A tryptophan set in a helix, with phenylalanines and other hydrophobic side chains around it, was the landmark of the site studied here. The target was a eukaryotic peptidylprolyl isomerase, and the binder was a nanobody of 126 residues. Every structure and outcome below came from computer prediction, and real binding may differ.

Target sequence: MAAKFTKTVLEAGSGPLPQAKQFVTVAADLYLAEGNVGIWSTHKPSGFLFPANKPNPFTYQAGVGSVVPGWEEGVASMQVGEKARLQIPWQYAYGASGNPGFKIPPKADLIFEITVLSVK

Starting nanobody: QVQLVESGGGLVQAGGSLRLSCAASGRTSSIASMGWFRQAQGKEREFVATIASRSDDTYYTNSVKGRFTISRDDATNTVYLQMNSLKPEDTAIYYCAAETILSIGFGSNEKYYAYWGQGTQVTVSS

The predicted pose of the binder on its target:
């Protein structure tokens, strides 16, 4: 069974691991691995000559099967306070279909840089 | 994180037309798609149509193809469902729903829709 993610810890955390059905709040950046193309961010401005956007952390319910598998498994391994880079092969991301809502092409490997801010 | 507000429901004769609107507010930059589900009295909620953010990709359930058109206005973060040639079988509460960047992208599976509106009633009389 191929790994759903490869994790590189950037900053150690000290809090609990997220558990199924908890609400997890993260700061995150998403890139296409090929070319390191930025796709989405919770905290960086986007567009040309950008004014700063306010940070807007992302909250989701863990372990209910509604999110990209590599993200689900990768974040489940992260303590609150931890910052890590997750490399997710396309089979455990958006697959052969990609994600047309963010113009993510078929078979795109992803890089997420994630900080787990809290669980509830 | 995202609020969805439907409007435009009402009573209409069979064969008539109606346009539903869904306005998104809050953290809309994470929305990957917005769409519509409906639930008739006594039935399970079913998928109707969805449109991707940032592209023209749409997907419809078979029973509405050719009669319903989904569209979006990016300036107002609003999605529309134009319903033509309405039938009594289209009577239902219509819910707006949104998938996020983290959704697997199944258009029709309500499990992957993270945000839901309150619903708007559409009643088609014969």
């Amino acid at each position: 069974m191929a790994a759903k993610f490869t994790k590189t810890v950037l900053e150690a955390g000290s809090g609990p691991l997220p558990q199924a059905k908890q609400f997890v709040t993260v700061a995150a950046d998403l890139y296409l691995a090929e070319g390191n193309v930025g796709i989405w961010s919770t905290h960086k401005p986007s567009g040309f000559l950008f004014p700063a956007n306010k940070p807007n952390p992302f909250t989701y319910q863990a372990g209910v099967g509604s999110v990209v598998p590599g993200w689900e498994e990768g974040v489940a391994s992260m303590q609150v306070g931890e910052k890590a880079r997750l490399q997710i092969p396309w089979q455990y991301a958006y697959g052969a279909s990609g994600n047309p809502g963010f113009k993510i092409p078929p078979k795109a490997d992803l890089i997420f840089e994630i900080t787990v801010l809290s669980v509830k | 994180q995202v609020q969805l507000v439907e409007s435009g429901g009402g009573l209409v004769q069979a064969g008539g037309s109606l346009r539903l609107s869904c306005a998104a507010s809050g953290r809309t930059s994470s929305i990957a798609s917005m769409g519509w589900f409906r639930q008739a009295q006594g039935k399970e909620r079913e998928f109707v149509a969805t449109i991707a953010s940032r592209s023209d990709d749409t997907y419809y359930t078979n029973s509405v193809k050719g009669r319903f058109t989904i569209s979006r206005d990016d300036a107002t973060n609003t999605v529309y469902l134009q319903m033509n040639s309405l039938k009594p079988e289209d009577t239902a509460i219509y819910y707006c729903a949104a998938e996020t960047i983290l959704s697997i992208g199944f258009g029709s599976n309500e499990k992957y829709y993270a945000y839901w509106g309150q619903g708007t009633q559409v009643t088609v009389s014969s």

Residues are numbered sequentially along each chain, not by an antibody scheme. In the starting model, the binder's Leu102, in CDR3, lay against that tryptophan, the target's Trp71. CDR1 rested by the target's Trp40 and Phe58, and CDR2 by the target loop from Pro100 to Phe102. Each trial was compared with the parent sequence, meaning the best design up to that point.

## Trial 1: positions 32 and 53

By the model's reckoning, swapping Ala32 to Ser and Ser53 to Gln gave a stronger binder than the parent sequence. In CDR1, Ser32 leaned on the target's Phe102 as alanine had, while in CDR2, Gln53 only grazed the target's Pro100 to Phe102, as serine had. Elsewhere, the binder's Ile104 gained contact with the target's Val67, and its Gln1 let go of the target's Thr59. These changes did not clearly explain the gain. Both swaps were carried forward.

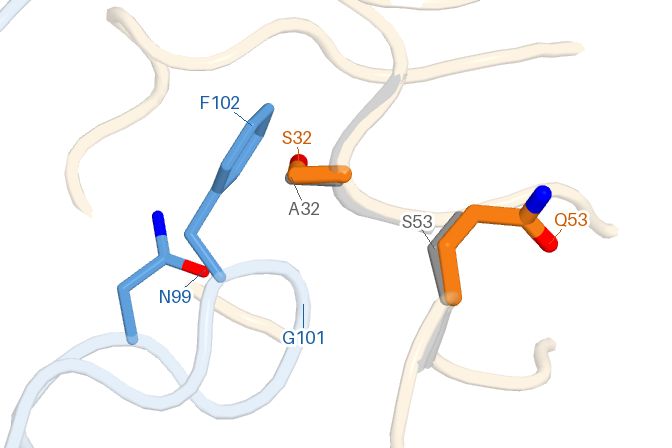
Ala32 to Ser and Ser53 to Gln beside the target's Asn99, Gly101 and Phe102, with old side chains gray, new ones orange and target residues blue. Dashes in these pictures mark polar contacts in a single prediction; the discussion ignores those that don't recur across predictions.

## Trial 2: positions 32, 101 and 115

Ser32 to Gly, Ile101 to Phe and Tyr115 to His went in together, and predicted affinity fell sharply. The model could no longer place the binder reliably. In the parent, CDR3's Ile101 had nestled among the target's Leu30, Trp40 and Phe102, with a backbone hydrogen bond to Tyr94. A rigid ring may have been too bulky there, though glycine also removed the side chain at binder position 32. The binder's Tyr115 had hardly reached the target.

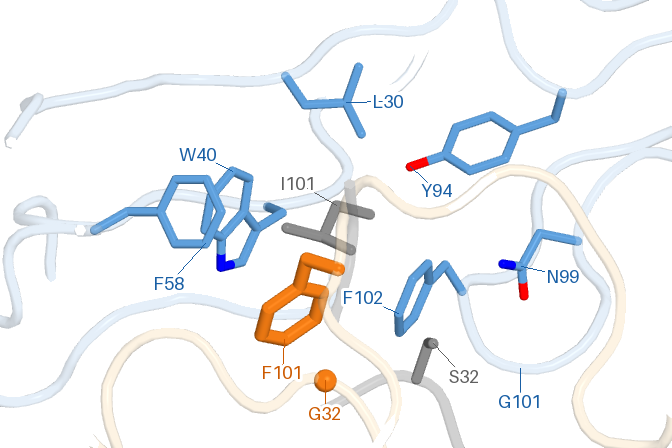
Ile101 to Phe and Ser32 to Gly, with the target's Leu30, Trp40, Phe58, Tyr94 and Phe102.

## Trial 3: position 30

Ser30 to Asn was assessed alone, and the computed verdict was inconsequential. In CDR1, asparagine kept serine's contact with the target's Phe58, and its longer polar side chain added a hydrogen bond to the target's Trp40. The binder's Ile104 meanwhile lost touch with the target's Val67. The extra bond brought no net gain, and the parent stayed.

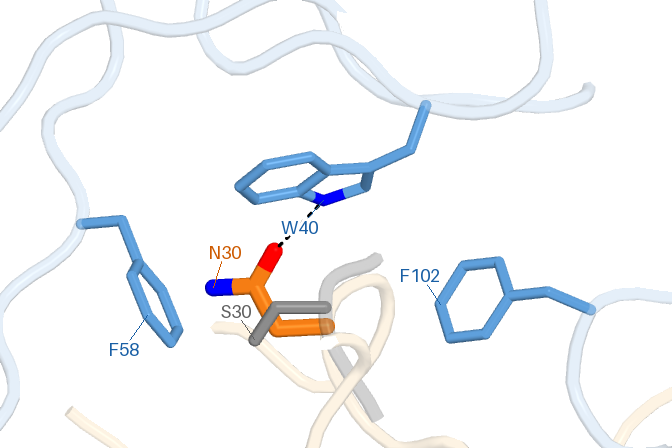
Ser30 to Asn near the target's Trp40, Phe58 and Phe102.

## Trial 4: positions 55 and 106

When Ser55 to Arg and Phe106 to Asp were put into the binder, expected affinity dropped steeply. No dependable complex emerged. CDR3's Phe106 had rested on the target's Pro100, which CDR2's Ser55 merely brushed. Aromatic rings pair well with proline, so trading one for a carboxylate was a plausible cause, although the arginine could have contributed.

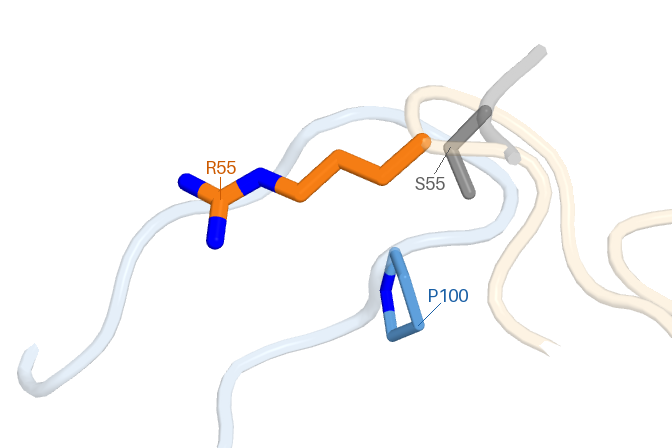
Ser55 to Arg, laid onto the parent's pose, beside the target's Pro100.

## Trial 5: positions 32, 53 and 104

Carrying Ser32 to Ala, Gln53 to Ser and Ile104 to Arg, the binder was greatly impaired in predicted binding. CDR3's Ile104 had touched the target's Val67 and Val68; arginine instead lay on Val68 and Pro69 and hydrogen-bonded to the backbone of Gln91 and Ala93. Ala32 still met the target's Phe102, and Ser53 gained the target's Phe48 and a bond to its Gly101 backbone.

The binder also shifted as a whole. Despite new contacts, its Arg54 lost a bond to the target's Gly101, its Thr100 left the target's Phe58, and its Leu102 left the target's Tyr60. That displacement may have cost more than the new bonds repaid.

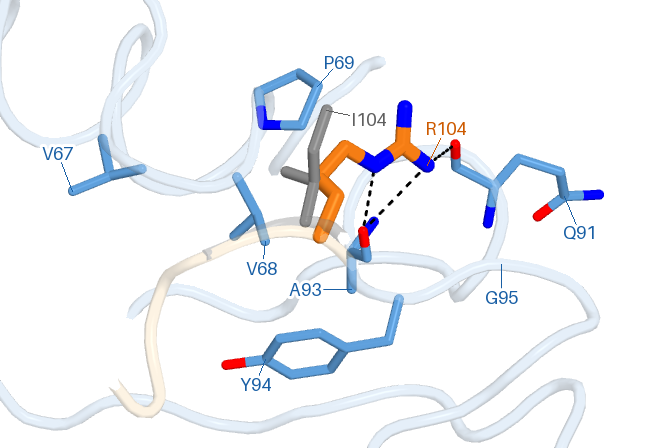
Ile104 to Arg, with the target's Val67, Val68, Pro69, Gln91 and Ala93.

## Trial 6: positions 27, 29 and 52

By the model's estimate, the variant with Arg27 to Met, Ser29 to Glu and Ala52 to Thr was a much weaker binder than the parent sequence. Its placement was uncertain. CDR1's Arg27 had hydrogen-bonded to the target's Asn56 and the backbone of Pro57, a role methionine cannot fill. Glu29 brought a charge near the target's Trp40, and Thr52 added bulk where CDR2 met the target's Pro100. Any of these might have hurt.

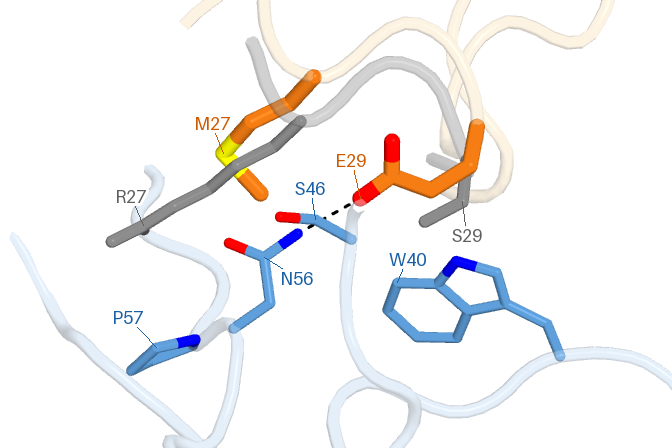
Arg27 to Met and Ser29 to Glu near the target's Trp40, Ser46, Asn56 and Pro57.

## Trial 7: positions 27, 31 and 101

The binder was modified through Arg27 to Leu, Ile31 to Asp and Ile101 to Phe, and its modelled affinity plunged. Again there was no trustworthy pose. Leucine removed Arg27's hydrogen-bonding group, aspartate charged a CDR1 position that had skimmed the target's Phe102, and phenylalanine enlarged a residue already flanked by the target's Leu30 and Trp40. Their effects could not be separated.

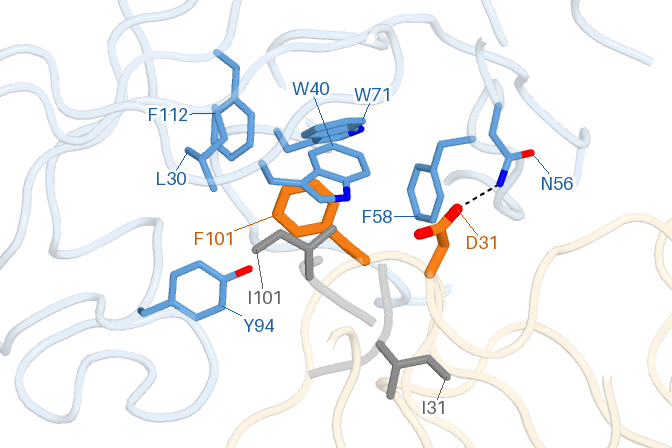
Ile101 to Phe and Ile31 to Asp, with the target's Leu30, Trp40, Asn56, Phe58 and Tyr94.

## Trial 8: position 32

Ser32 to Leu was evaluated next, and the predicted verdict was strongly detrimental. With this swap alone, the model failed to settle on a complex. Alanine and serine had both fitted against the target's Phe102, so the likeliest reading was that leucine, though chemically suited to an aromatic neighbour, needed more room than was available.

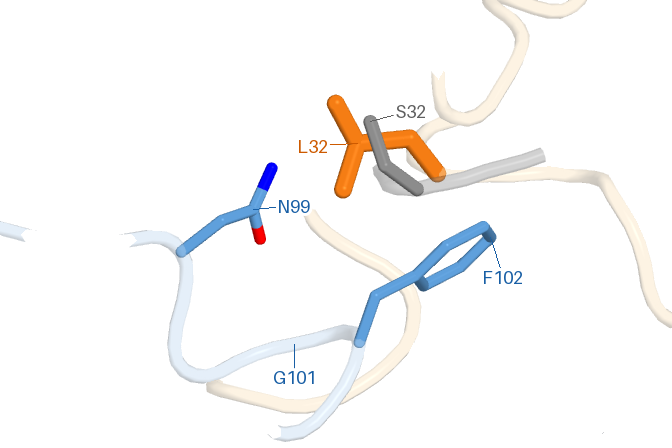
Ser32 to Leu beside the target's Asn99, Gly101 and Phe102.

## Trial 9: positions 54, 55 and 112

When the binder received Arg54 to Asn, Ser55 to Asp and Tyr112 to Met, computed affinity fell a long way. No convincing arrangement was found. CDR2's Arg54 had stretched along the target's Gly101, Phe102 and Lys103, bonding to the Gly101 backbone, and asparagine probably lacked that reach. However, the variant also put a charge near the target's Pro100 and removed the CDR3 ring that had touched the target's Ser66.

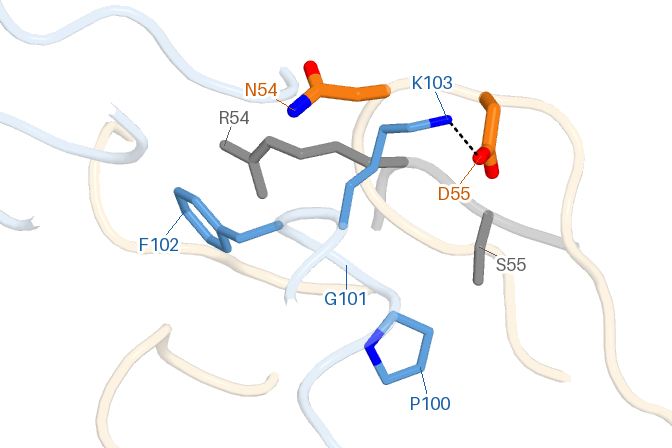
Arg54 to Asn and Ser55 to Asp along the target's Pro100, Gly101, Phe102 and Lys103.

## Trial 10: positions 30 and 53

With Ser30 to Asn and Gln53 to Ser, the binder was essentially unchanged in predicted binding. Asn30 again hydrogen-bonded to the target's Trp40 and touched Phe58, while Ser53 stayed at the fringe, near the target's Gly101. Read alongside trial 3, this suggested that Gln53 mattered little and that Ser32 was the likelier source of the gain in trial 1. Neither swap was kept.

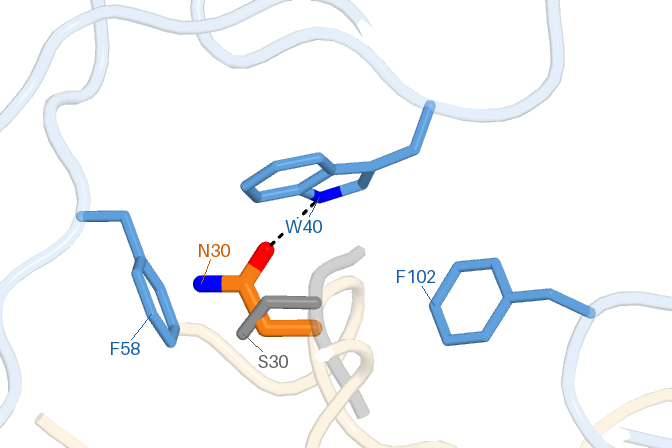
Ser30 to Asn, with the target's Trp40, Phe58 and Phe102.

## Trial 11: positions 54 and 104

In the model's judgment, Arg54 to Pro with Ile104 to Val made a far weaker binder than the parent sequence. The binding mode became unclear. Proline removed arginine's long side chain from the target's Gly101 to Lys103 and may have bent CDR2. Valine shortened the residue lying on the target's Val67 and Val68, a milder change chemically, but one not tested alone.

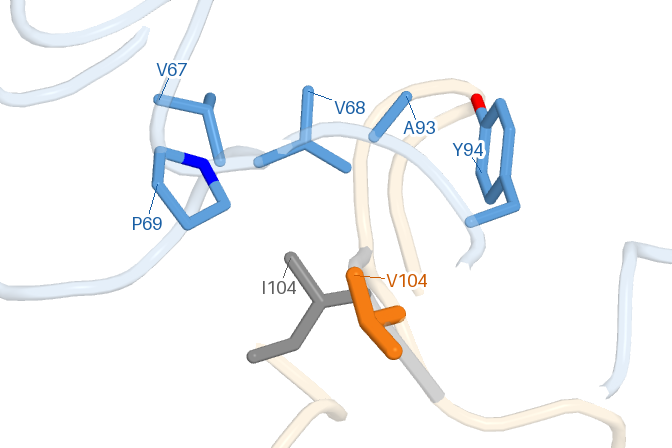
Ile104 to Val near the target's Val67, Val68, Pro69, Ala93 and Tyr94.

## Trial 12: positions 101, 104 and 112

CDR3 was altered through Ile101 to Val, Ile104 to Phe and Tyr112 to Phe, and expected affinity declined severely. The model offered no reliable complex. Valine may have left a gap by the target's Leu30 and Trp40, Phe104 may have crowded the target's Val68, and the binder's position 112 lost its hydroxyl near the target's Ser66. Keeping side chains hydrophobic was apparently not enough.

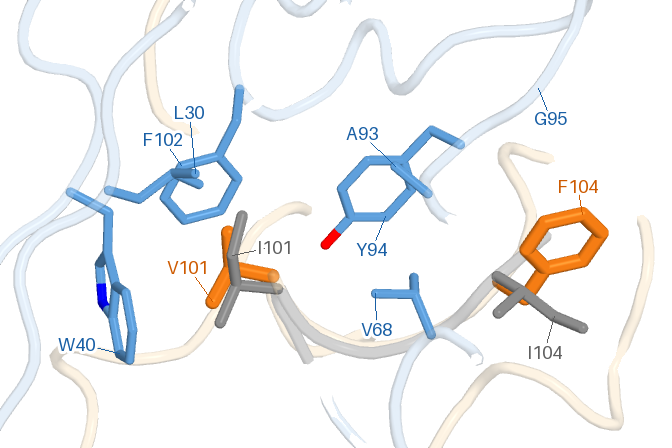
Ile101 to Val and Ile104 to Phe, with the target's Leu30, Trp40, Val68, Tyr94 and Phe102.

## Trial 13: positions 55 and 101

Ser55 to Tyr and Ile101 to Val were assessed together, and the computed verdict was heavily detrimental. The pose was again unresolved. Tyrosine added a large ring near the target's Pro100, while valine trimmed the side chain contacting the target's Leu30, Trp40 and Phe102. Both larger and smaller replacements for the binder's Ile101 had now accompanied large losses, hinting at a close fit, though always alongside other swaps.

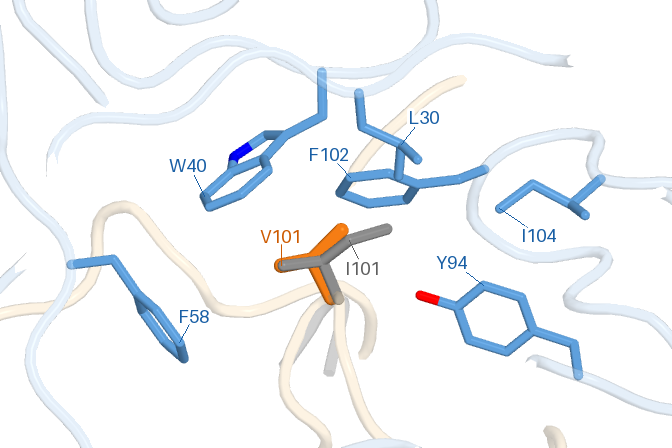
Ile101 to Val among the target's Leu30, Trp40, Phe58, Tyr94 and Phe102.

## Trial 14: position 104

When Ile104 to Pro was put into the binder, predicted affinity rose. Proline kept the contacts with the target's Val67 and Val68 and added Ser66. The gain came even though the binder's Leu102 lost the target's Tyr60 and its Tyr112 lost the target's Ser66. The compact ring may have fitted this edge of the site well or steadied CDR3. This variant became the parent sequence.

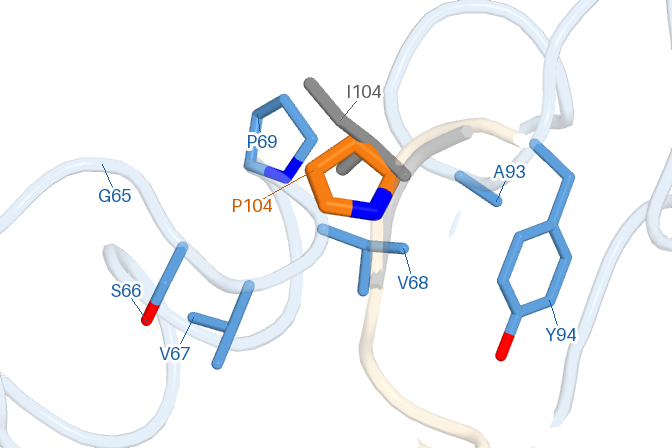
Ile104 to Pro beside the target's Ser66, Val67, Val68 and Pro69.

## Trial 15: positions 29, 30 and 104

Carrying Ser29 to Phe, Ser30 to Asn and Pro104 to Arg, the binder was improved in modelled binding relative to the parent sequence. Ser29 had scarcely met the target, whereas Phe29 spread over the target's Trp40, Ala52 and Asn56, a good setting for an aromatic ring. Asn30 held on to the target's Phe58 and both touched and hydrogen-bonded to Trp40. Arg104 kept the target's Ser66 and Val67 and exchanged Val68 for Pro69. Elsewhere, the binder's Arg54 reached the target's Phe50, and its Tyr112 regained the target's Ser66.

Arg104 had also appeared in the much poorer variant of trial 5, so its value probably depended on the surrounding sequence and pose. No one swap could be credited here, and all three were carried forward.

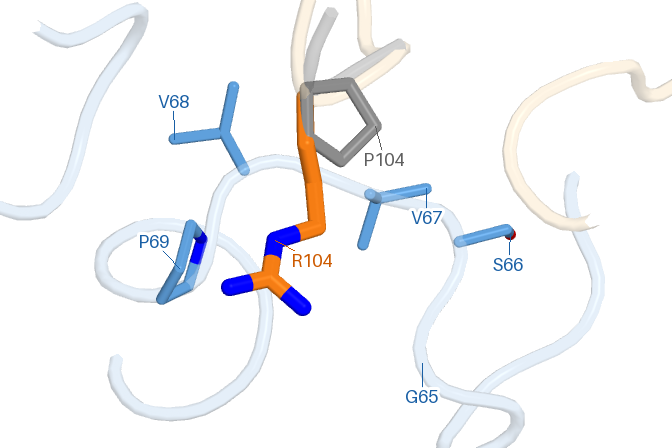
Pro104 to Arg along the target's Gly65, Ser66, Val67, Val68 and Pro69.

## Trial 16: positions 57, 102 and 112

By the model's reckoning, Asp57 to Leu, Leu102 to Glu and Tyr112 to Arg produced a far weaker binder than the parent sequence. It could not be positioned with confidence. The binder's Leu102 had sat among the target's Phe58, Tyr60, Val67, Trp71 and Phe112, its backbone bonded to that of Val68. Burying a carboxylate in so oily a pocket is costly and was the likeliest cause. The other swaps, at contacts with the target's Pro100 and Ser66, may have added to it.

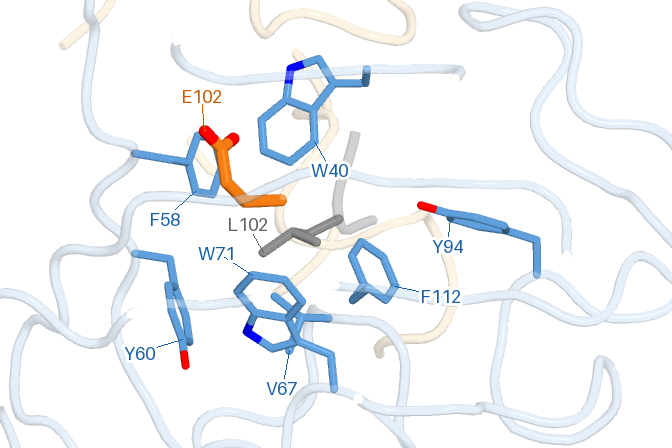
Leu102 to Glu, laid onto the parent's pose, among the target's Phe58, Tyr60, Val67, Trp71 and Phe112.

## Trial 17: position 30

The binder was modified through Asn30 to Ser, and its predicted affinity fell markedly. Serine still touched the target's Phe58 but lost both the hydrogen bond and the packing with Trp40. In trials 3 and 10, the choice between these residues had made little difference. Asn30 therefore seemed to matter only in the newer background, perhaps because it and the neighbouring Phe29 engaged the target's Trp40 together.

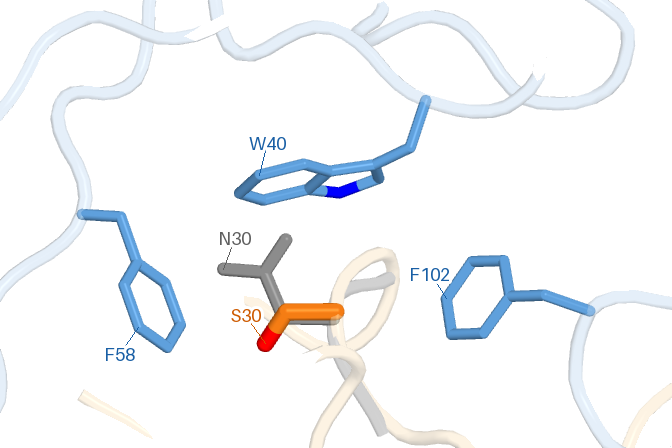
Asn30 to Ser near the target's Trp40, Phe58 and Phe102.

## The resulting design

The best design overall came from trial 15. It differed from the start by Ser29 to Phe, Ser30 to Asn, Ala32 to Ser, Ser53 to Gln and Ile104 to Arg. It was predicted to bind far better than the start, with a confidently modelled interface.

Final nanobody: QVQLVESGGGLVQAGGSLRLSCAASGRTFNISSMGWFRQAQGKEREFVATIAQRSDDTYYTNSVKGRFTISRDDATNTVYLQMNSLKPEDTAIYYCAAETILSRGFGSNEKYYAYWGQGTQVTVSS

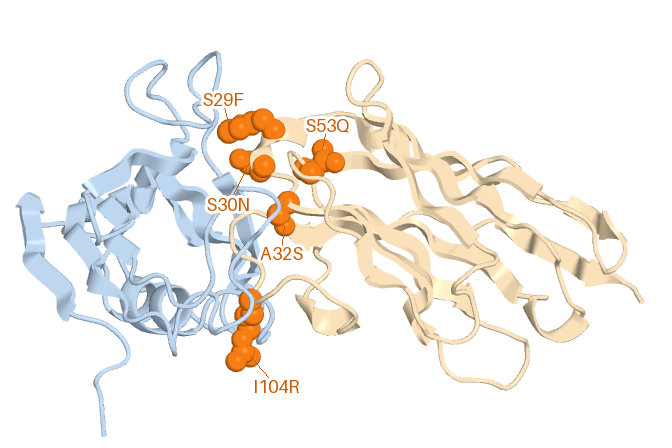
The whole final complex, with the target pale blue, the binder pale orange and the side chains that differ from the start as orange spheres.

## What the target wants

The predictions favored a hydrophobic CDR3 anchor, with the binder's Leu102 in the pocket around the target's Trp71 and its Ile101 against the target's Leu30, Trp40 and Phe102. In CDR1, they favored an aromatic Phe29 together with a hydrogen-bonding Asn30 at the target's Trp40, and a small side chain, preferably serine, at position 32. The best design also retained the binder's long, hydrogen-bonding Arg27 and Arg54, its Phe106 on the target's Pro100 and its Tyr112 on the target's Ser66. Binder position 104 accepted proline or, in a suitable background, arginine, and position 53 took either serine or glutamine.

The clearest things to avoid, each shown by a single swap, were leucine at binder position 32 and a return to serine at 30 in the final background. On the weaker evidence of combined swaps, the predictions also disfavored a charge at binder position 102, resizing Ile101, and replacing Arg27, Arg54 or Phe106.